The target was a histidine phosphatase family protein from Exiguobacterium.

Target sequence: MTTIYFVRHAESPKTDLSERTRGLTDAGQMAAARVSRFLTTEKIDFFYSSPYQRSLLTIEGAARSLGQAIRIDENLRECVFSGQNQTMPQTDVYPLVRQMFADHTFSHDGSETFRSCQHRGIKILMAILQEHEGKRIVIGTHGMIMTAMLHHFDAMYDFYFLQQTTKPDIYKLQFKNTELVLISKHPLHLQN

Starting nanobody, numbered sequentially along the chain: QVQLQESGGGLVQPGGSLRLSCSASGSIYPFARMGWYRQALGKQRELVANIKYGGIAEYIDSVKGRFTISRDNAKNMVYLQMNSLKPEDTAVYFCNAKPFDFDFSPDDDEYWGQGTQVTVSS

Modelled complex:
Amino acid sequence: MTTIYFVRHAESPKTDLSERTRGLTDAGQMAAARVSRFLTTEKIDFFYSSPYQRSLLTIEGAARSLGQAIRIDENLRECVFSGQNQTMPQTDVYPLVRQMFADHTFSHDGSETFRSCQHRGIKILMAILQEHEGKRIVIGTHGMIMTAMLHHFDAMYDFYFLQQTTKPDIYKLQFKNTELVLISKHPLHLQN
Amino acid sequence: QVQLQESGGGLVQPGGSLRLSCSASGSIYPFARMGWYRQALGKQRELVANIKYGGIAEYIDSVKGRFTISRDNAKNMVYLQMNSLKPEDTAVYFCNAKPFDFDFSPDDDEYWGQGTQVTVSS
């Protein structure tokens, strides 16, 4: 059994002058500490992350506490939503994201398709599973690409699932070879 | 654009019941969280109840057991069933909706209705 922990990054500032370099909010840093307290009890063998700072910062405390380096892979970065890396208001984002899930080949303004995002995520996931059979691995990543990777195994992980995720969020996956046999969500204390 | 429209407010005697409804229109659906806040005269707006897309509800202690929040995701509606009403429940009740926070949108606005008056008077 190989164990994968998908970690969606904690809350990040919306001032967003650079997708790659924006860090965490104060609330996000507090939540990253809770992520670290959980992960340090899980006997993690390897850490992988998106190159984006918000993802690195979310798991960095756990990696440092366990004396491990974080392996960075560009295939774990968030789905590319615009060819010009432009942001847009929520009223425009919602219909576009809904369309990407409804038609996996849909692209808007040079964006990545759902299929392309899924393919690169699954490519790195399969490489990790093949290299680290029987190990426990943390993968720091983002909401859309995490959902696309999960969707590969079960179509129930869709637009509506994405909307139930939080920043941060942790999903524990157990694989027999490359077959997903169990998935569970770790409850972070976010009540009230 | 996004609009929230409340209905169901009014005047009721202590011990009575009211059901508030809120309809959300526009391109944002479903919302990650919908809820109800209230503001009594001279007081700060306070949370009454909220409900996440998956159905998990939370209530302020003073309304637990008396109020029930529910949502209809297909119709983009949220409801507040208010039973055993007390004079201290008198307030303007506001519908609130919070969109899902996509990483690629800098917009984190929440949406509010105009409010509906609930008056509990003996």
């Amino acid at each position: 059994m190989t164990t994968i922990y998908f970690v969606r990054h904690a809350e990040s500032p919306k001032t967003d002058l650079s997708e790659r370099t924006r860090g965490l909010t104060d609330a996000g840093q507090m939540a990253a500490a809770r992520v670290s307290r959980f992960l340090t009890t899980e006997k993690i063998d390897f850490f992988y992350s998106s190159p984006y700072q918000r993802s690195l910062l979310t798991i960095e405390g756990a990696a440092r506490s366990l004396g491990q380096a974080i392996r960075i892979d560009e295939n774990l970065r968030e789905c590319v939503f615009s060819g010009q890396n432009q942001t847009m208001p929520q009223t425009d984002v919602y219909p576009l994201v809904r369309q990407m899930f409804a038609d996996h080949t849909f692209s808007h303004d040079g964006s990545e398709t759902f299929r392309s995002c899924q393919h690169r995520g699954i490519k790195i996931l399969m490489a990790i599973l093949q290299e680290h059979e029987g190990k426990r691995i943390v993968i720091g990543t983002h909401g859309m690409i995490m959902t696309a990777m999960l969707h590969h195994f079960d179509a129930m992980y869709d637009f509506y699932f994405l909307q139930q995720t939080t920043k941060p969020d942790i999903y524990k996956l157990q694989f027999k070879n490359t077959e997903l046999v169990l998935i569970s969500k770790h409850p972070l204390h976010l009540q009230n | 654009q996004v609009q929230l429209q409340e209905s169901g407010g009014g005047l009721v005697q202590p011990g009575g019941s009211l059901r508030l409804s809120c309809s959300a229109s526009g391109s944002i659906y479903p919302f990650a969280r919908m809820g109800w806040y209230r503001q009594a005269l001279g007081k700060q707006r306070e949370l009454v109840a909220n409900i996440k897309y998956g159905g998990i509800a939370e209530y302020i202690d003073s309304v637990k057991g008396r109020f029930t929040i529910s949502r209809d995701n297909a119709k983009n509606m949220v409801y507040l069933q208010m039973n055993s009403l007390k004079p201290e429940d008198t307030a303007v009740y506001f519908c609130n909706a919070k969109p899902f926070d996509f990483d690629f949108s800098p917009d984190d606005d929440e949406y509010w209705g105009q409010g509906t008056q609930v008056t509990v008077s003996s």

All structures and binding outcomes described here were computed predictions, and none was measured experimentally.

The first mutant carried F102Y in CDR3. The starting nanobody had no reliable pose on the target, so no contacts could be assigned to its Phe102. The predicted call was worse than the parent. Tyr102 added only a hydroxyl to the ring, but the mutant was also unplaced, and the loss had no structural explanation.

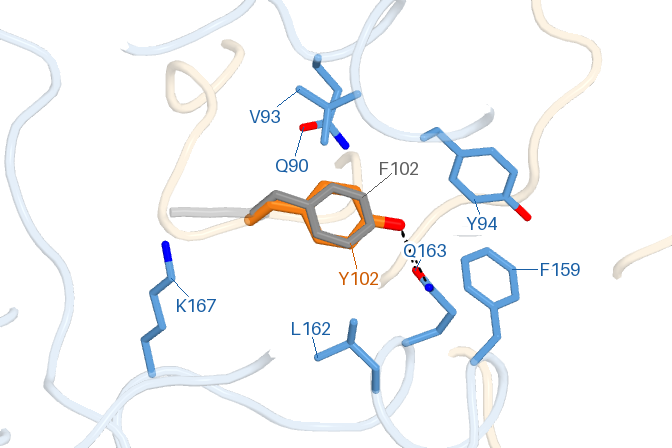
F102Y near target Tyr94, Phe159 and Leu162, with the old side chain gray, the new one orange and target residues blue. Each close-up shows one of several predicted models, with close polar atoms joined by dashes; the text goes by what most predictions agree on, which may be fewer bonds.

P30R replaced a CDR1 proline with no established contacts. The mutant's modelled association with the target was weaker than the parent's. Its pose remained uncertain, although replacing proline with a flexible, charged residue may have loosened the loop.

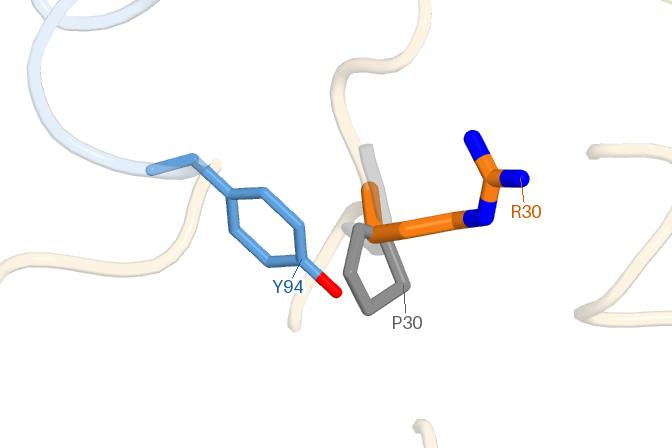
P30R near target Tyr94, with the old binder laid onto the new pose.

F100L exchanged a CDR3 aromatic ring, whose partners were unknown, for a branched aliphatic side chain. The predicted effect was to reduce binding. No dependable pose emerged to show why.

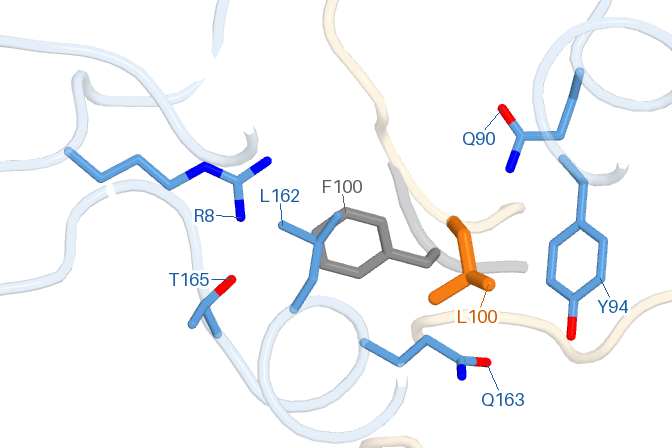
F100L with target Gln90, Tyr94 and Gln163.

The next mutant combined F31L in CDR1 with D103E in CDR3, neither position having assignable contacts. Its affinity was estimated to be lower than the parent's. The complex stayed unresolved, and the cost of removing the ring could not be separated from that of lengthening the acid.

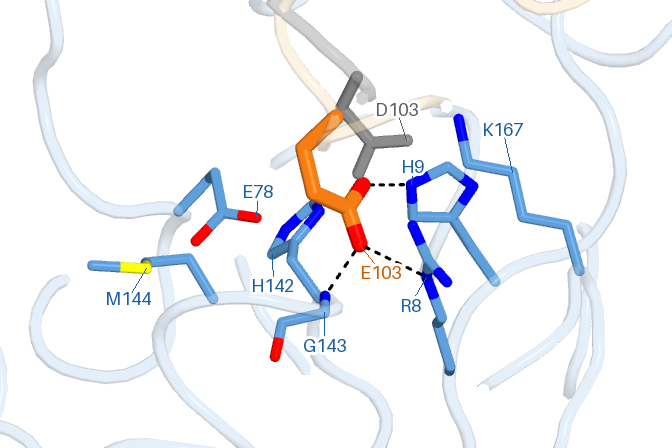
D103E with target Arg8, His9, Glu78 and Lys167.

Y29L replaced a CDR1 tyrosine that likewise had no defined partners. With the parent as the baseline, it lowered predicted affinity. Leucine kept hydrophobic character without the ring or hydroxyl, but no reliable contacts showed which mattered.

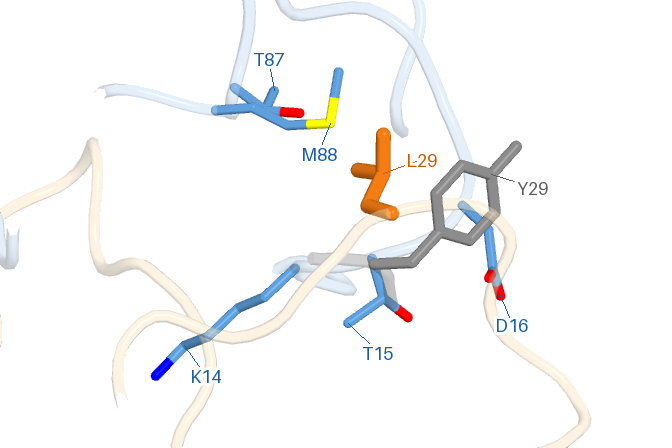
Y29L near target Lys14, Thr87 and Met88, with the old binder laid onto the new pose.

F100Y added a hydroxyl to the nanobody's still unplaced Phe100. With it in place, the target was predicted to be engaged less well than by the parent. This mutant also lacked a firm pose. Since leucine had lost ground too, neither hydrophobicity nor an aromatic ring alone seemed sufficient here.

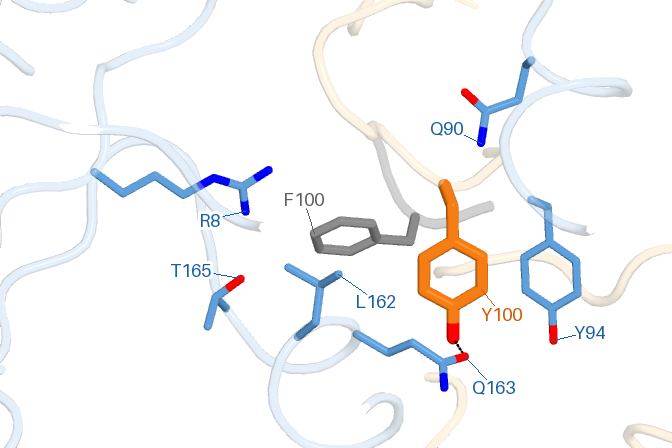
F100Y with target Tyr94, Leu162 and Gln163.

F31H put a smaller, more polar ring in place of CDR1 Phe31, whose contacts were undetermined. The computed verdict was worse than the parent. The pose was again uncertain. Both mutants lacking Phe31 had now fared worse, suggesting a preference for phenylalanine, though only this one isolated the position.

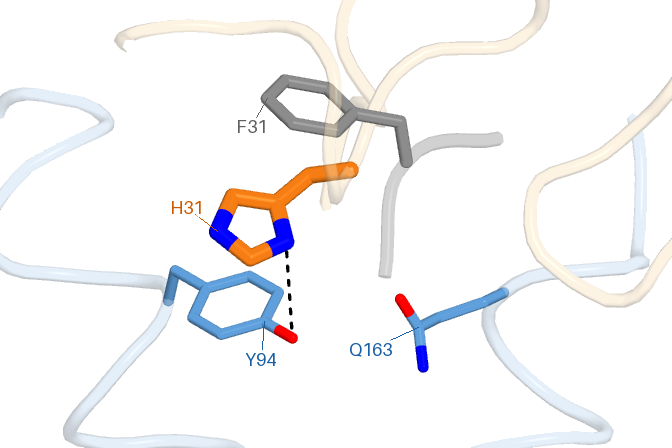
F31H near target Tyr94 and Gln163.

S27L replaced a small polar CDR1 residue of unknown contacts with a larger hydrophobic one. Predicted binding was weaker than in the parent. There was no trustworthy pose, and so no evidence that the leucine found a surface to cover.

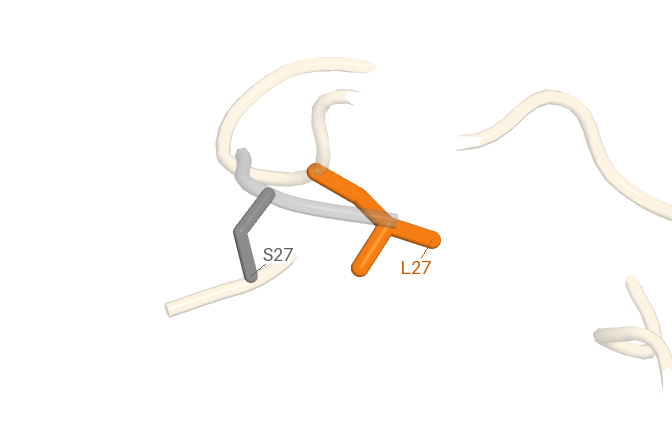
S27L, with the old binder laid onto the new pose and no target residue close enough to be drawn.

Y29K introduced a positive charge at the nanobody's Tyr29, still without known partners. It did essentially nothing to predicted binding. The mutant could not be placed reliably, leaving it unclear why lysine was tolerated when leucine was not. The starting design remained the parent.

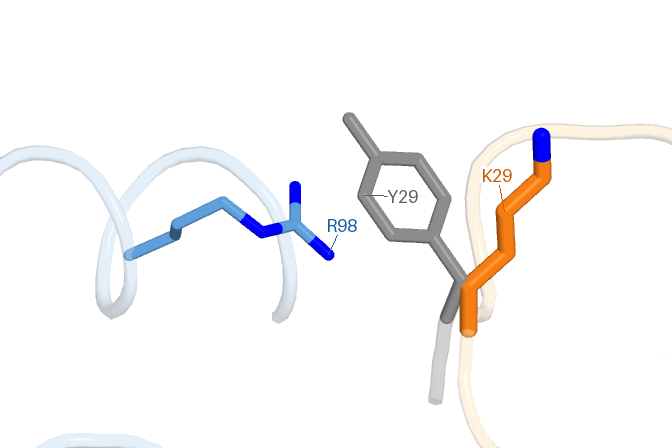
Y29K near target Arg98.

S105A removed the hydroxyl from a CDR3 serine with no assigned contacts. The mutant's affinity was estimated to be higher than the parent's, and it became the new parent. A credible pose now appeared, in which Ala105 grazed target Met88 and Val93. A methyl group plausibly suited these nonpolar neighbours better than a hydroxyl did, although such light contact hardly explained the settling of the whole complex.

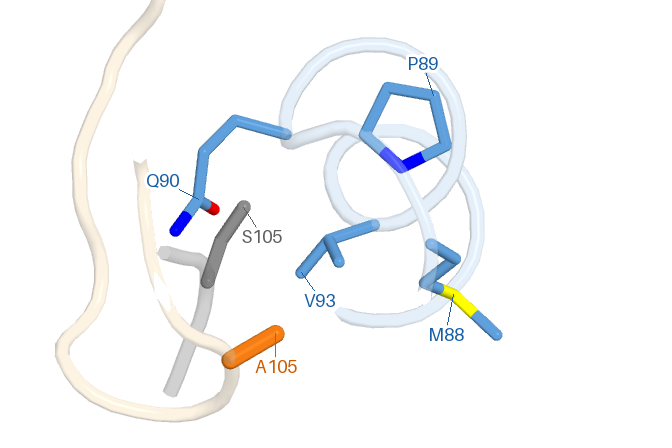
S105A with target Met88, Pro89, Gln90 and Val93.

Y53T and F102I were then made together. In the parent, CDR2 Tyr53 lay against target Tyr160, Gln163 and Gln164, while CDR3 Phe102 sat among target Tyr94, Val97, Phe159, Leu162 and Gln163. Against that baseline, the pair lowered predicted affinity, and the pose was no longer reliable. Both substitutions traded a broad ring for a smaller, β-branched side chain, probably leaving gaps in the packing. Neither could be blamed individually, but the largely hydrophobic surroundings of Phe102 offered a possible reason for the earlier cost of adding a hydroxyl there.

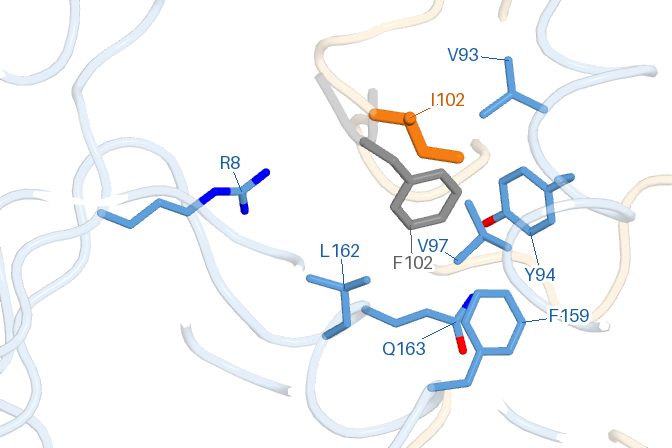
F102I with target Tyr94, Val97, Phe159, Leu162 and Gln163.

D103S and D108S removed two CDR3 carboxylates. Asp103 had formed salt bridges with target Arg8 and Lys167 and a hydrogen bond to target His9, despite lying close to the like charge of target Glu78. Asp108 had only brushed target Lys14. With both serines in place, modelled engagement was far worse than for the parent, and no firm pose remained. Loss of Asp103 was the likelier cause, since a short, neutral serine could not replace its charge pairing, but the substitutions were not tested separately.

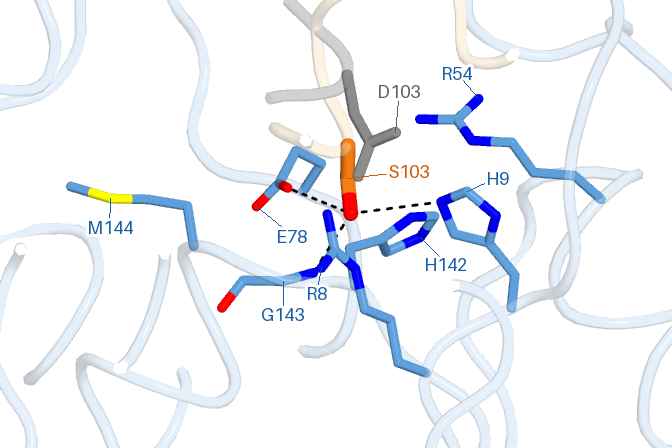
D103S with target Arg8, His9, Arg54 and Glu78.

Y29E placed an acid at the nanobody's Tyr29, which in this parent rested against target Tyr94, Pro95 and Arg98. The predicted call was far worse, and the mutant lost its defined pose. Glutamate might have paired with target Arg98, but it was probably a poor cover for the neighbouring tyrosine and proline rings. Loss of the binder's ring may not have been the whole reason, because lysine had been tolerated here, albeit in the unplaced starting design.

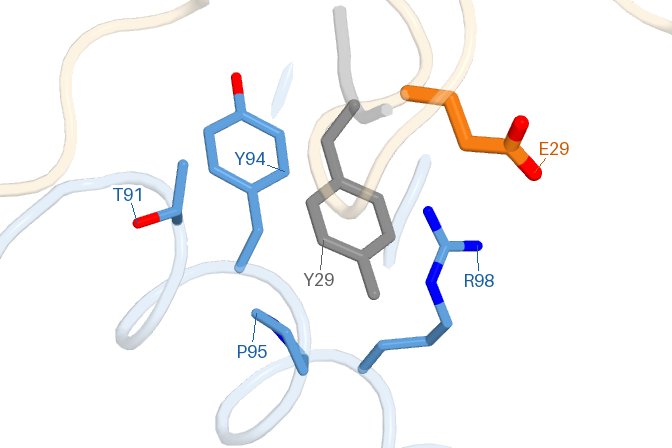
Y29E with target Thr91, Tyr94, Pro95 and Arg98.

R33Q in CDR1 and K52M in CDR2 replaced two basic residues, neither of which had touched the target consistently. The modelled association was stronger than the parent's, and both substitutions were carried forward. Gln33 still made no lasting contact, whereas Met52 packed against target Thr166. Elsewhere, the nanobody's Asp103 gained packing against target His9, and its Asp101 lost a hydrogen bond to target Gln90. The new nonpolar contact may have helped, as may the removal of positive charge from a binder approaching target Arg8 and Lys167. The gain belonged to the pair, as neither substitution was tried alone.

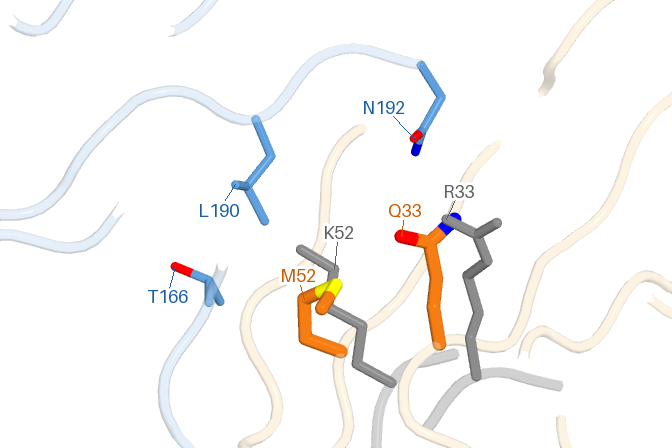
K52M and R33Q, with target Thr166, Leu190 and Asn192.

A105F enlarged CDR3 Ala105, which in the current parent made only slight contact with target Met88. The predicted effect was to improve binding, and this mutant became the parent. Phe105 lightly touched target Asn85, Gln86, Met88 and Val93, while binder Asp103 lost its packing against target His9. The progression from serine through alanine to phenylalanine suggested that this position benefited from nonpolar surface and had room for bulk, even without tight burial.

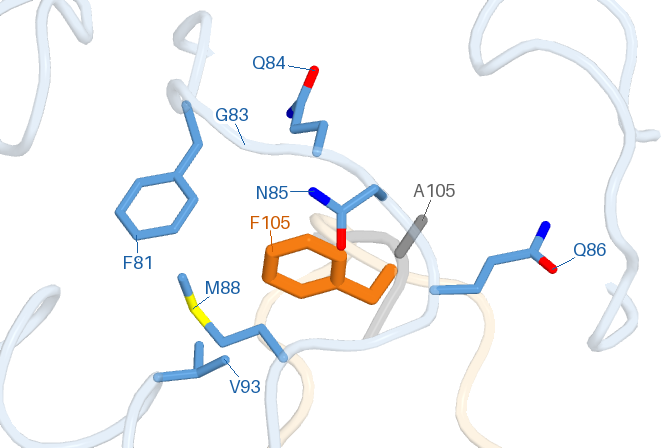
A105F with target Asn85, Gln86, Met88 and Val93.

F104L altered the adjacent CDR3 ring, which packed against target Phe81, Val93, Val97 and Met144. The mutant's affinity was estimated to be close to the parent's, and the substitution was not retained. Leu104 kept only the contact with target Phe81. A smaller hydrophobic residue apparently sufficed, although the contacts did not explain why the lost packing cost so little.

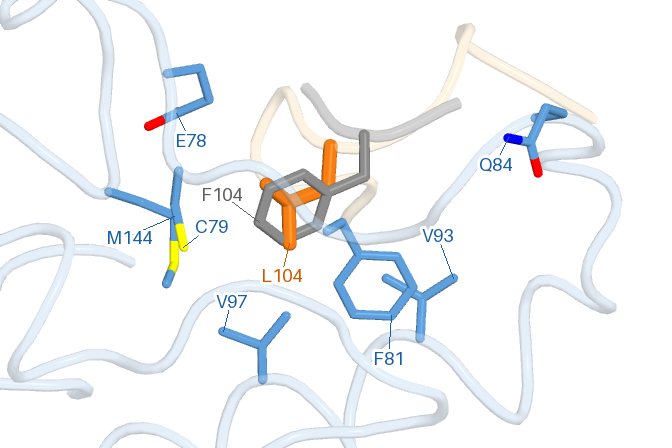
F104L with target Phe81, Val93, Val97 and Met144.

The best design overall carried R33Q, K52M and S105F, the last reached by way of alanine. Its predicted binding was far better than that of the starting nanobody, and its interface was modelled with moderate confidence.

Best design: QVQLQESGGGLVQPGGSLRLSCSASGSIYPFAQMGWYRQALGKQRELVANIMYGGIAEYIDSVKGRFTISRDNAKNMVYLQMNSLKPEDTAVYFCNAKPFDFDFFPDDDEYWGQGTQVTVSS

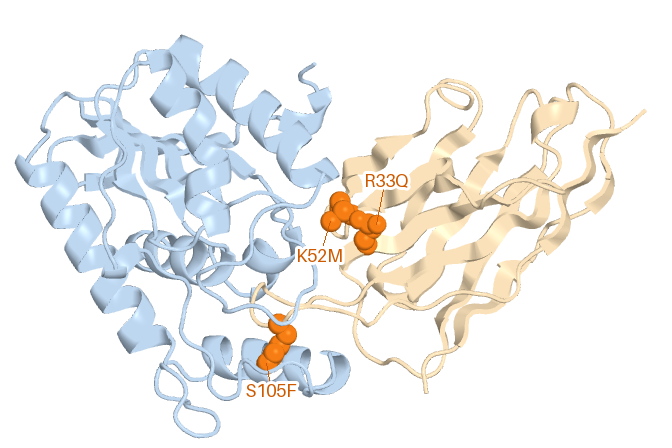
The final complex, with the target pale blue, the binder pale orange and the side chains that differ from the start as orange spheres.

The predictions favored a CDR3 that set an acid between hydrophobic residues. Binder Phe102 occupied the patch formed by target Tyr94, Val97, Phe159, Leu162 and Gln163, and Phe100 lay alongside on target Tyr94 and Gln163. Phenylalanine outperformed the alternatives tried at both positions. Binder Phe104 covered target Phe81, Val93, Val97 and Met144, where leucine served about equally well. Between Phe102 and Phe104, binder Asp103 paired with target Arg8 and Lys167 and hydrogen-bonded to target His9 and, through a backbone contact, Arg22. Binder Asp101 also formed a salt bridge with target Lys167.

Around this core, the binder's Tyr29 and Pro30 packed on target Tyr94, and its Tyr53 on target Gln163 and Gln164. Lesser or untested contacts came from binder Ile56, Pro99 and Pro106, against target His189, Gln90 and Lys14, respectively. The predictions further favored a nonpolar, preferably large residue at binder position 105, and the neutral Gln33 and Met52 together over the original basic pair.

The largest predicted losses came from placing an acid at binder position 29 and from removing Asp103 and Asp108 together. The models also argued against adding a hydroxyl at positions 100 or 102 and against shrinking Tyr53 and Phe102 together. Leucine at positions 27, 29 or 100, arginine at 30, histidine at 31 and the F31L and D103E pair were disfavored as well, although those comparisons, like the two hydroxyl additions, were made without a reliable pose.